# Fitting a nanobody to a Streptosporangium anti-sigma factor antagonist

The nanobody covers a mostly helical surface of its target, an anti-sigma factor antagonist from Streptosporangium. Leucines, a tryptophan and a tyrosine offer hydrophobic packing there, with charged side chains nearby.

Target: MTRLSVTVSDHSQFSVVSLIGDLDKLSAPQFEEALAGLLTQGRVRIIIDTAGLGFCDSTGVWALLTTMRRAYEQNGWLRLAGVHGFLGRLLELTRLGEAFPIDPDVGESLRQASAGSVSAS

Starting nanobody: QVQLVESGGGMVQPGGSLRLSCAASGFTFSDSIMSWVRRAPGKGPEWVSYILPVRDIGLYADSVKGRFTISRDNAKNTLYLQMNSLKPEDTALYYCARYNLKLLLPDYWGQGTQVTVSS

Here is the predicted structure of the unmutated complex.
């Protein structure tokens, strides 16, 4: 059952992965499979847009953490955008909020990722 | 069988330093979230620090941030806590624990090592 929509938008230097629905014990395998596909293709610089998440449990947080680990192992990175609601509360409860690079929204993530690739003169 | 054995506690003056160690066995240490938890006299457990399996990123409680450094040696299956600028408030029994994020709780603990900060 697809209670999670995973949509990938490609940019020249990174991918935006938009999540709508629930990231939890039931949907985490779907998320992990989609992200494994990106990583296998060498798309290792990832912004996860979480603005559309209605629910997240601790299995979902673990999936985000392990995906970030895999991206770093391939010399990439992972950022979260639009953290709120259940995901935000879980990151606070587990004290993992500082583990992730978090931006207020995907627009800011795009500015951060683009600034990193553009010389600041 | 999971085992966690802490060592390195002791008595130290305020402003001093200590380094705690935790020998781990019975699981894939490098894949785990490891933590330090302390219990001061008359208080419940207080989380001190995590070390993550993501580039060994260390996370800290506000009360110890800037003074304590968590690290590990994956080849030796050993977790460390470097404690600098110690205060009397840091006096506690310090436990090494493996944190299970899916269960939202530590699933294995050591016996603890005592740290006492006093003049």
């Amino acid at each position: 059952m697809t209670r999670l929509s995973v949509t990938v938008s490609d940019h020249s230097q990174f991918s935006v992965v938009s999540l709508i629905g629930d990231l939890d014990k039931l949907s985490a395998p779907q998320f992990e499979e989609a992200l494994a596909g990106l990583l296998t293709q060498g798309r290792v610089r990832i912004i996860i847009d979480t603005a559309g998440l209605g629910f997240c449990d601790s299995t979902g947080v673990w999936a985000l953490l392990t995906t970030m680990r895999r991206a770093y192992e391939q010399n990439g990175w992972l950022r979260l955008a639009g953290v709120h609601g259940f995901l935000g509360r879980l990151l606070e409860l587990t004290r993992l909020g500082e583990a992730f690079p978090i931006d207020p929204d995907v627009g800011e993530s795009l500015r951060q990722a683009s600034a990193g690739s553009v010389s600041a003169s | 069988q999971v085992q966690l054995v802490e060592s390195g506690g002791g008595m130290v003056q305020p402003g001093g330093s200590l380094r705690l160690s935790c020998a781990a066995s019975g699981f894939t240490f490098s894949d785990s979230i490891m933590s330090w938890v302390r219990r001061a006299p008359g208080k419940g457990p207080e989380w001190v620090s995590y070390i993550l399996p993501v580039r060994d990123i260390g996370l800290y409680a506000d009360s110890v941030k800037g003074r304590f450094t968590i690290s590990r040696d994956n080849a030796k299956n050993t977790l460390y806590l470097q404690m600098n600028s110690l205060k009397p408030e840091d006096t506690a029994l310090y436990y090494c624990a493996r944190y299970n994020l899916k269960l939202l709780l530590p699933d294995y603990w050591g016996q603890g090592t005592q740290v006492t900060v006093s003049s």

Numbering runs sequentially along each chain, not by an antibody scheme, and residues belong to the binder unless marked as the target's. All structures and binding effects here are computed and would need testing at the bench.

At the start, CDR1 meets target W62 and R69. CDR2 spans two patches, one around target L65 and Y72 and the other around target L96, while CDR3 lies against target S58, V61, W62 and L96. From the framework, W47 rests on target R95 and K65 forms a salt bridge with target E98. Each mutant is built on the current lead, the best design so far, beginning with this one.

## 1. L52F/L59Y

In CDR2, both leucines touch target L96, and L59 also meets target E98. Against the current lead, L52F/L59Y is predicted to lose heavily on binding. No reliable bound structure emerges. Two aromatic rings may crowd this patch, but neither can be blamed individually.

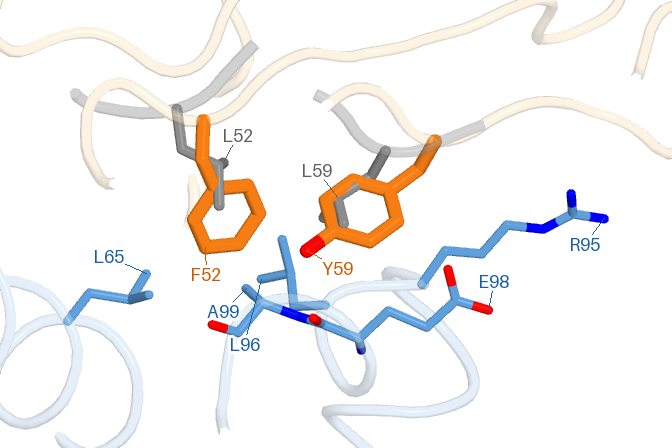
L52F/L59Y beside target L65, R95, L96, E98 and A99, with old side chains gray, new ones orange and target residues blue. Dashes in these pictures mark polar contacts in a single prediction; the text counts only contacts that most of the models share.

## 2. Y50R/R55Y

Also in CDR2, Y50 grazes target T94 and L96, while R55 rests on target Y72. The Y50R/R55Y variant is expected to bind far less strongly. R50 hydrogen-bonds to the backbone of target T94 and Y55 still meets target Y72, but in CDR3, K102 loses its packing against target W62 and L104 leaves target S58. The pair may shift how the nanobody sits.

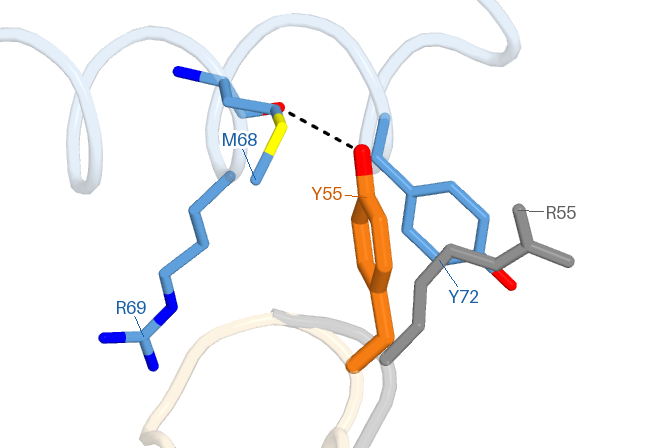
R55Y with target M68, R69 and Y72.

## 3. V54L

V54 of CDR2 nestles among target L65, M68, R69 and Y72. Computed affinity after V54L stands far below that of the current lead. The mutant cannot be placed on the target with confidence. Leucine is just one carbon larger and branches farther out, which suggests a recess with little room for a different shape.

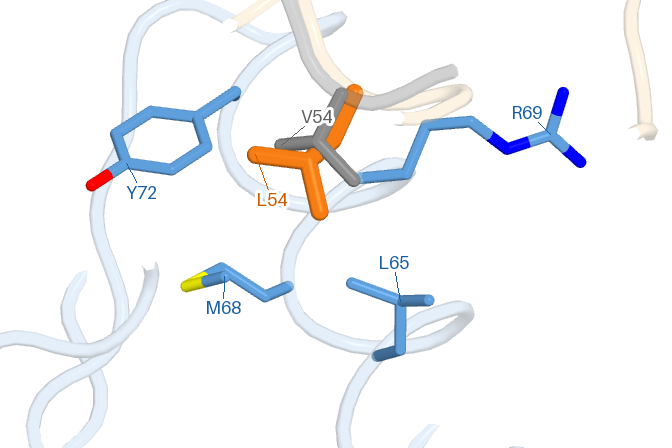
V54L with target L65, M68, R69 and Y72.

## 4. R55V

This mutation shortens R55, the CDR2 residue lying against target Y72. What R55V is predicted to do is reduce binding sharply. The bound arrangement is too uncertain to give new contacts. Arginine can lay its long chain and flat, charged tip along an aromatic ring, and valine probably lacks the reach.

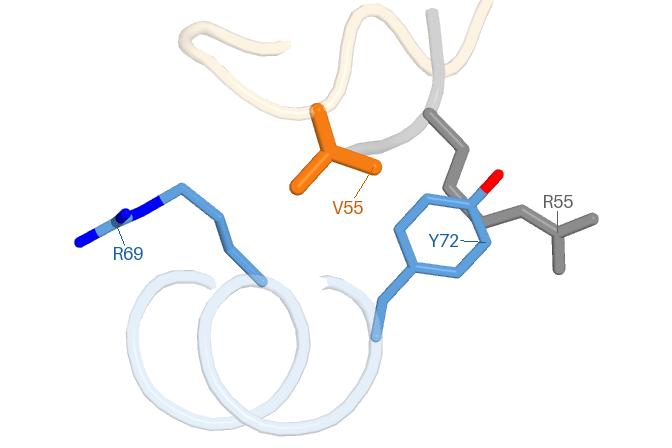
R55V with target R69 and Y72.

## 5. K102Y

In CDR3, K102 makes a backbone hydrogen bond to target S58 and leans on target W62. Against the current lead, K102Y loses on modelled binding. The tyrosine touches target T59 and W62, but the hydrogen bond disappears, as does L104's contact with target S58. Accommodating the ring may displace the loop.

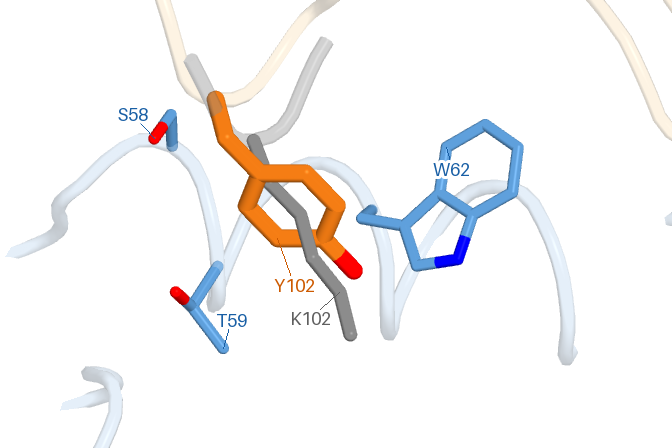
K102Y with target S58, T59 and W62.

## 6. L101D

L101 of CDR3 sits among target V61, W62 and L96. The L101D variant is predicted to bind much less strongly. There is no trustworthy complex to inspect, but a chemical reason is plausible: aspartate would have to shed water to enter a hydrophobic site that offers its charge little in return.

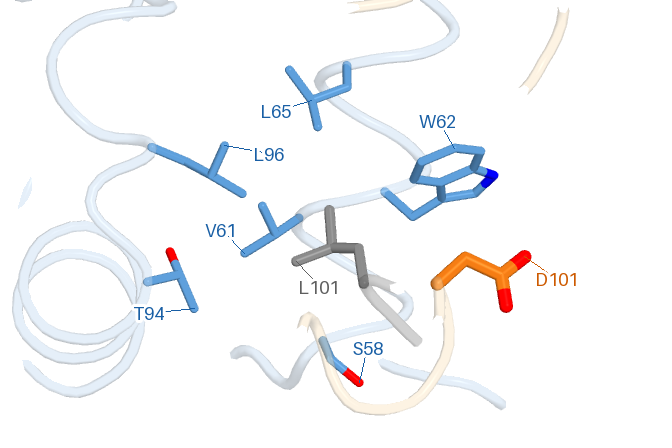
L101D with target S58, V61, W62, L65, T94 and L96.

## 7. I57R

I57 in CDR2 only brushes target A99. Predicted affinity after I57R stands above that of the current lead, so the mutation is carried forward. R57 hydrogen-bonds to the backbone of target E98. Nearby, Y50 gains packing against target R95, while L52 loses it with target L96. A long hydrogen-bond donor seems to reach a backbone carbonyl that isoleucine cannot use.

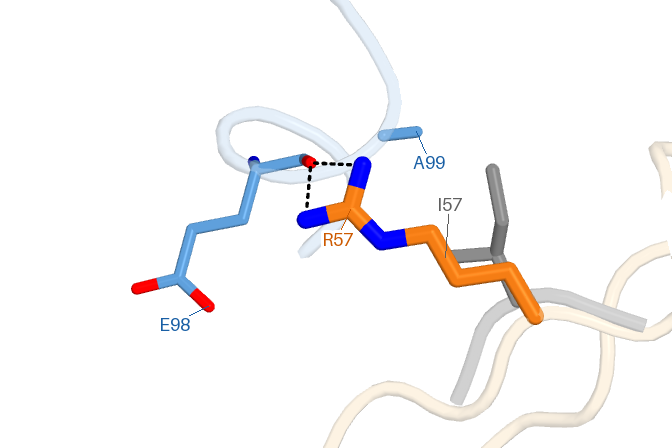
I57R with target E98 and A99.

## 8. L52I/L105A

L52 now rests on target A99, whereas L105 in CDR3 has no lasting contact with the target. What L52I/L105A does, in the computation, is boost binding, and both mutations join the lead. I52 still touches target A99 and A105 makes no steady contact. K102 loses its contacts with target S58 and W62, and L104 leaves target S58. These changes do not explain the gain, and neither mutation can take sole credit.

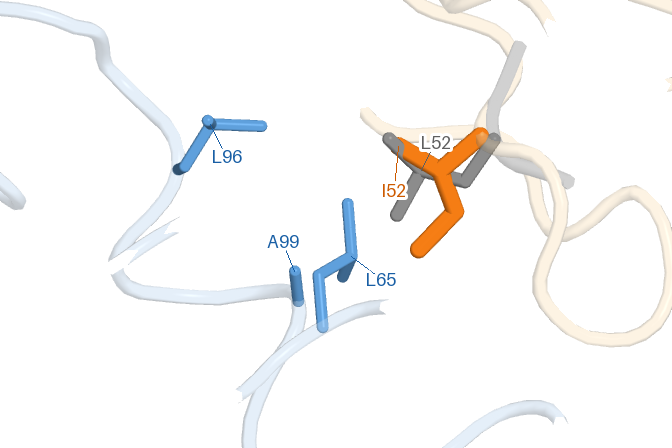
L52I with target L65, L96 and A99.

## 9. Y50N

In this lead, Y50 hydrogen-bonds to the backbone of target T94 and lies against target R95 and L96. Against the current lead, Y50N is expected to lose on binding. N50 only skims target T94 and R95, and L101 loses its packing against target S58. Asparagine can donate a hydrogen bond too, but is probably too short to make this one.

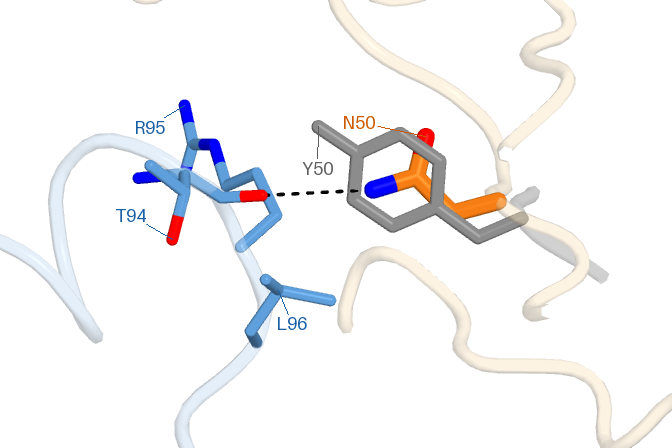
Y50N with target T94, R95 and L96.

## 10. T28A

T28 lies in CDR1, without a persistent target contact. The T28A variant is predicted to bind about as strongly as the current lead and is not adopted. Alanine finds no partner either, consistent with a position outside the interface.

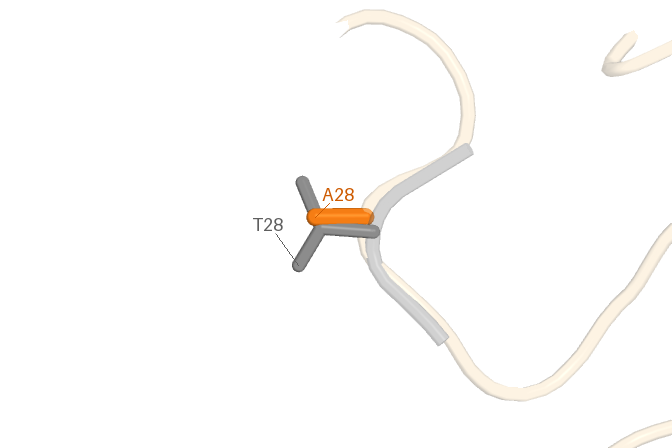
T28A, with no target residue close enough to draw.

## 11. V54F/L101Y

V54 occupies the recess formed by target L65, M68, R69 and Y72. L101 now touches target S58, V61, W62, T94 and L96, with a backbone hydrogen bond to that serine. Modelled affinity after V54F/L101Y falls far below that of the current lead. No convincing placement is found. Overfilling is a reasonable guess, in line with V54L, although the effect of L101Y alone is unknown.

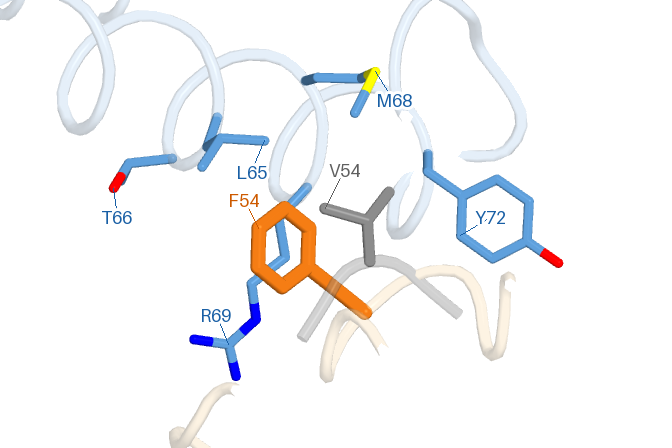
V54F with target L65, T66, M68, R69 and Y72.

## 12. R55V

R55 still lies against target Y72, and the valine substitution is now made in a lead carrying L52I/I57R/L105A. The predicted effect of R55V is to cut binding steeply. Again the complex is poorly defined, suggesting that the intervening mutations have not relieved the dependence on this arginine.

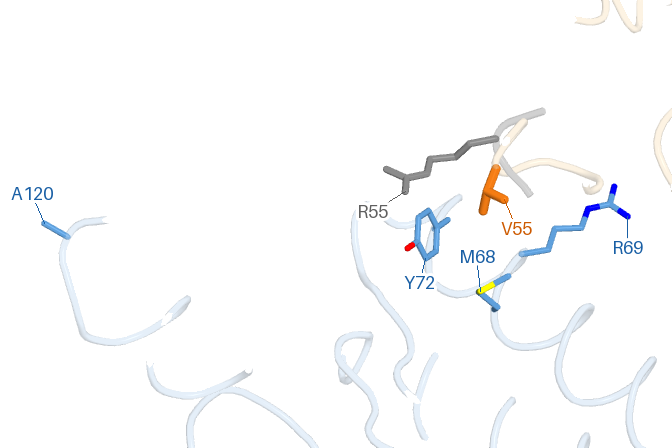
R55V with target M68, R69, Y72 and A120.

## 13. D31E

D31 in CDR1 forms a salt bridge with target R69. Against the current lead, D31E roughly ties on computed binding, and aspartate stays. E31 touches target R69 but no longer forms the bridge. That ion pair may be worth little, or the new packing may compensate for it.

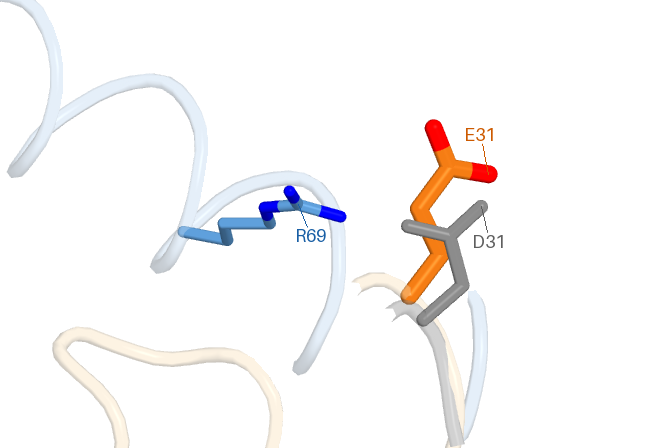
D31E with target R69.

## 14. Y50W

Y50 combines a hydrogen bond to the backbone of target T94 with packing against target R95 and L96. The Y50W variant is expected to bind far more weakly. W50 keeps only the contact with target R95. Packing is also lost between L59 and target L96, and between L101 and target S58. The larger ring probably fits poorly and disturbs its neighbours.

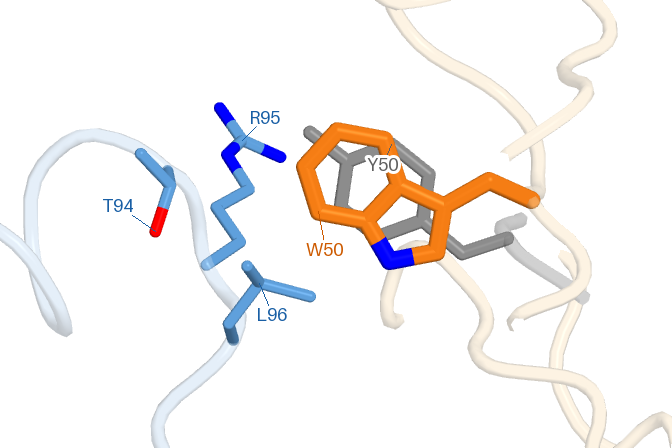
Y50W with target T94, R95 and L96.

## 15. I52V/Y99H

I52 sits against target A99, and Y99 in CDR3 makes glancing contact with target T94. Predicted affinity after I52V/Y99H stands far below that of the current lead. Both replacements keep those contacts, yet L101 loses its packing against target S58 and V61. One or both of the original side chains may help hold CDR3 in position.

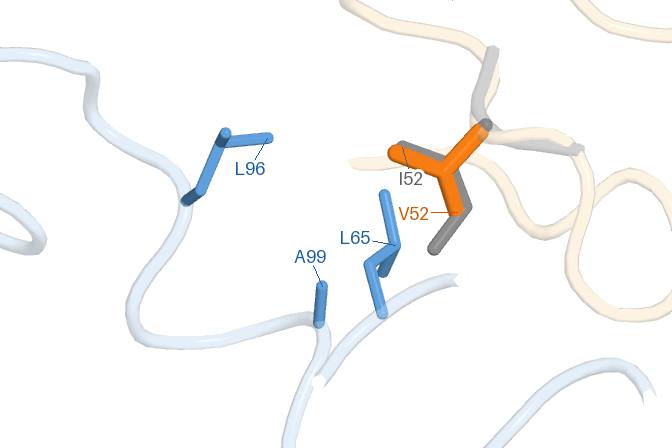
I52V with target L65, L96 and A99.

## 16. Y50F/Y99M

Two tyrosines change: Y50, which bonds to target T94 and touches target R95 and L96, and Y99, which grazes target T94. What Y50F/Y99M does is greatly reduce modelled binding. F50, lacking the hydroxyl, retains only target R95, and M99 has no stable contact. L59 slips off target L96, and L101 loses packing against target S58 and V61. The missing hydrogen bond is a plausible cause, but this mutant and the previous one both remove Y99, which may matter too.

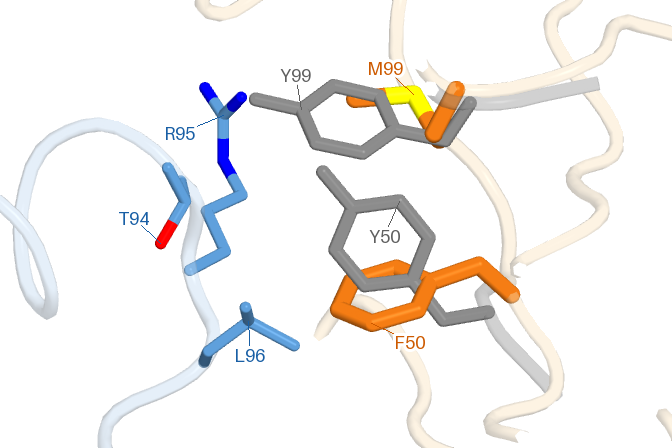
Y50F/Y99M with target T94, R95 and L96.

## 17. R57I

R57 now hydrogen-bonds to the backbones of target E98, A99 and S121, and this mutation restores the starting isoleucine. Against the current lead, R57I is predicted to lose on binding. I57 makes no lasting contact, and although P53 gains packing against target R69, L101 loses it with target S58. The reversal supports the idea that arginine contributes through its hydrogen bonds.

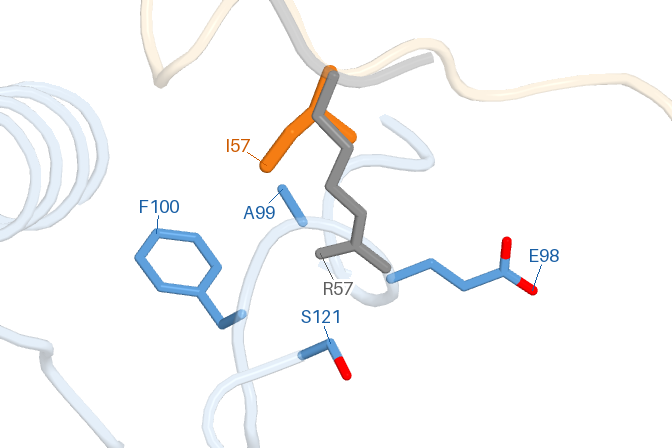
R57I with target E98, A99, F100 and S121.

## 18. D31Q/R57E

D31 pairs with target R69, while R57 bonds to the target backbone at E98, A99 and S121. The D31Q/R57E variant is computed to bind less strongly. Q31 merely brushes target W62 and R69, as E57 does target E98 and A99. Y50, L59 and L101 lose packing against target R95, A99 and S58, respectively. Glutamate cannot donate arginine's hydrogen bonds and may repel target E98, though D31Q could share the blame.

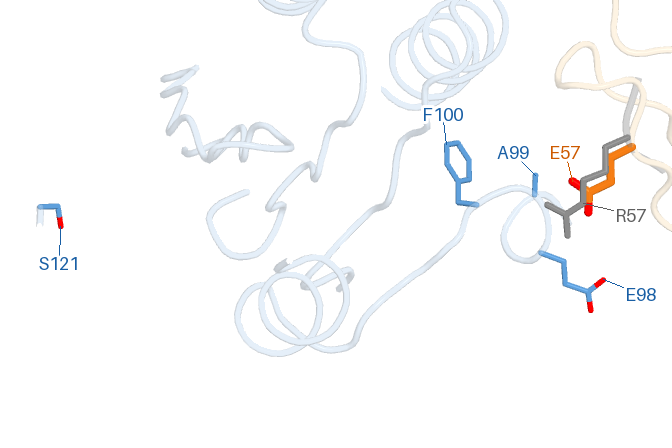
R57E with target E98, A99, F100 and S121.

## 19. P106Y

P106 in CDR3 has no steady contact with the target. Predicted affinity after P106Y stands above that of the current lead, and the mutation is kept. Y106 does not engage the target either, but its neighbours do. K102 regains its backbone hydrogen bond to target S58 and its contact with target W62, and L104 returns to target S58 as L101 gives up its packing there. Replacing a rigid proline may let the loop settle into a better shape.

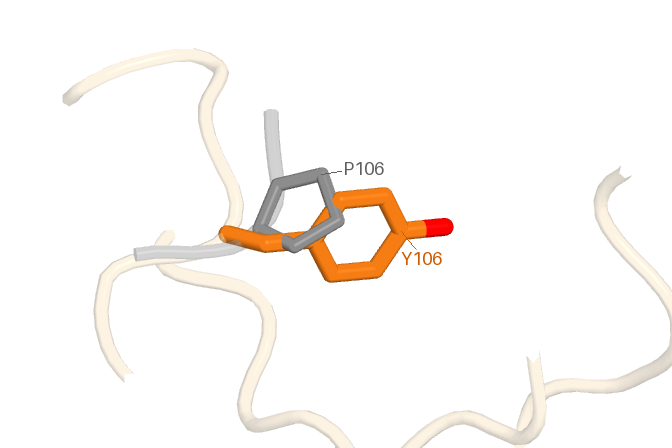
P106Y, with no target residue close enough to draw.

## The resulting design

The best design overall carries L52I/I57R/L105A/P106Y. It is predicted to bind far better than the starting nanobody, and its interface is modelled with confidence.

Final nanobody: QVQLVESGGGMVQPGGSLRLSCAASGFTFSDSIMSWVRRAPGKGPEWVSYIIPVRDRGLYADSVKGRFTISRDNAKNTLYLQMNSLKPEDTALYYCARYNLKLLAYDYWGQGTQVTVSS

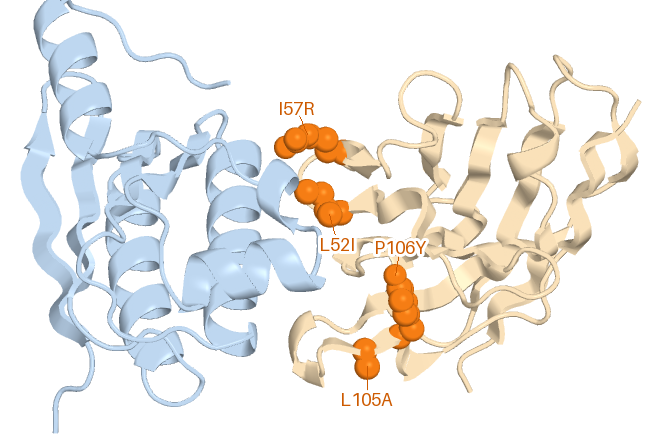
The whole final complex, with the target pale blue, the binder pale orange and the side chains that differ from the start as orange spheres.

## What this target wants from a binder

The predictions favor aliphatic side chains of closely matched size at two hydrophobic sites: V54 among target L65, M68, R69 and Y72, and L101 against target V61, W62 and L96. They argue against extra bulk at the first and a negative charge at the second.

Around those sites, they favor side chains with reach. Tyrosine at binder position 50 both packs and bonds to the backbone of target T94, and neither asparagine nor tryptophan replaces it. Arginine at binder position 55 lies along target Y72, and arginine at 57 donates hydrogen bonds to the target backbone at E98 and A99. Short, branched residues fare worse at both.

Aliphatic residues at binder positions 52 and 59 are preferred to an aromatic pair, and K102 to tyrosine. Y99 is prudent to keep, although it is never changed alone. T28 tolerates alanine and D31 tolerates glutamate, while the contacts of I33, W47, P53 and K65 go untested. Finally, the predictions favor tyrosine over proline at binder position 106, apparently because it helps CDR3 present K102 and L104 to the surface around target S58 and W62.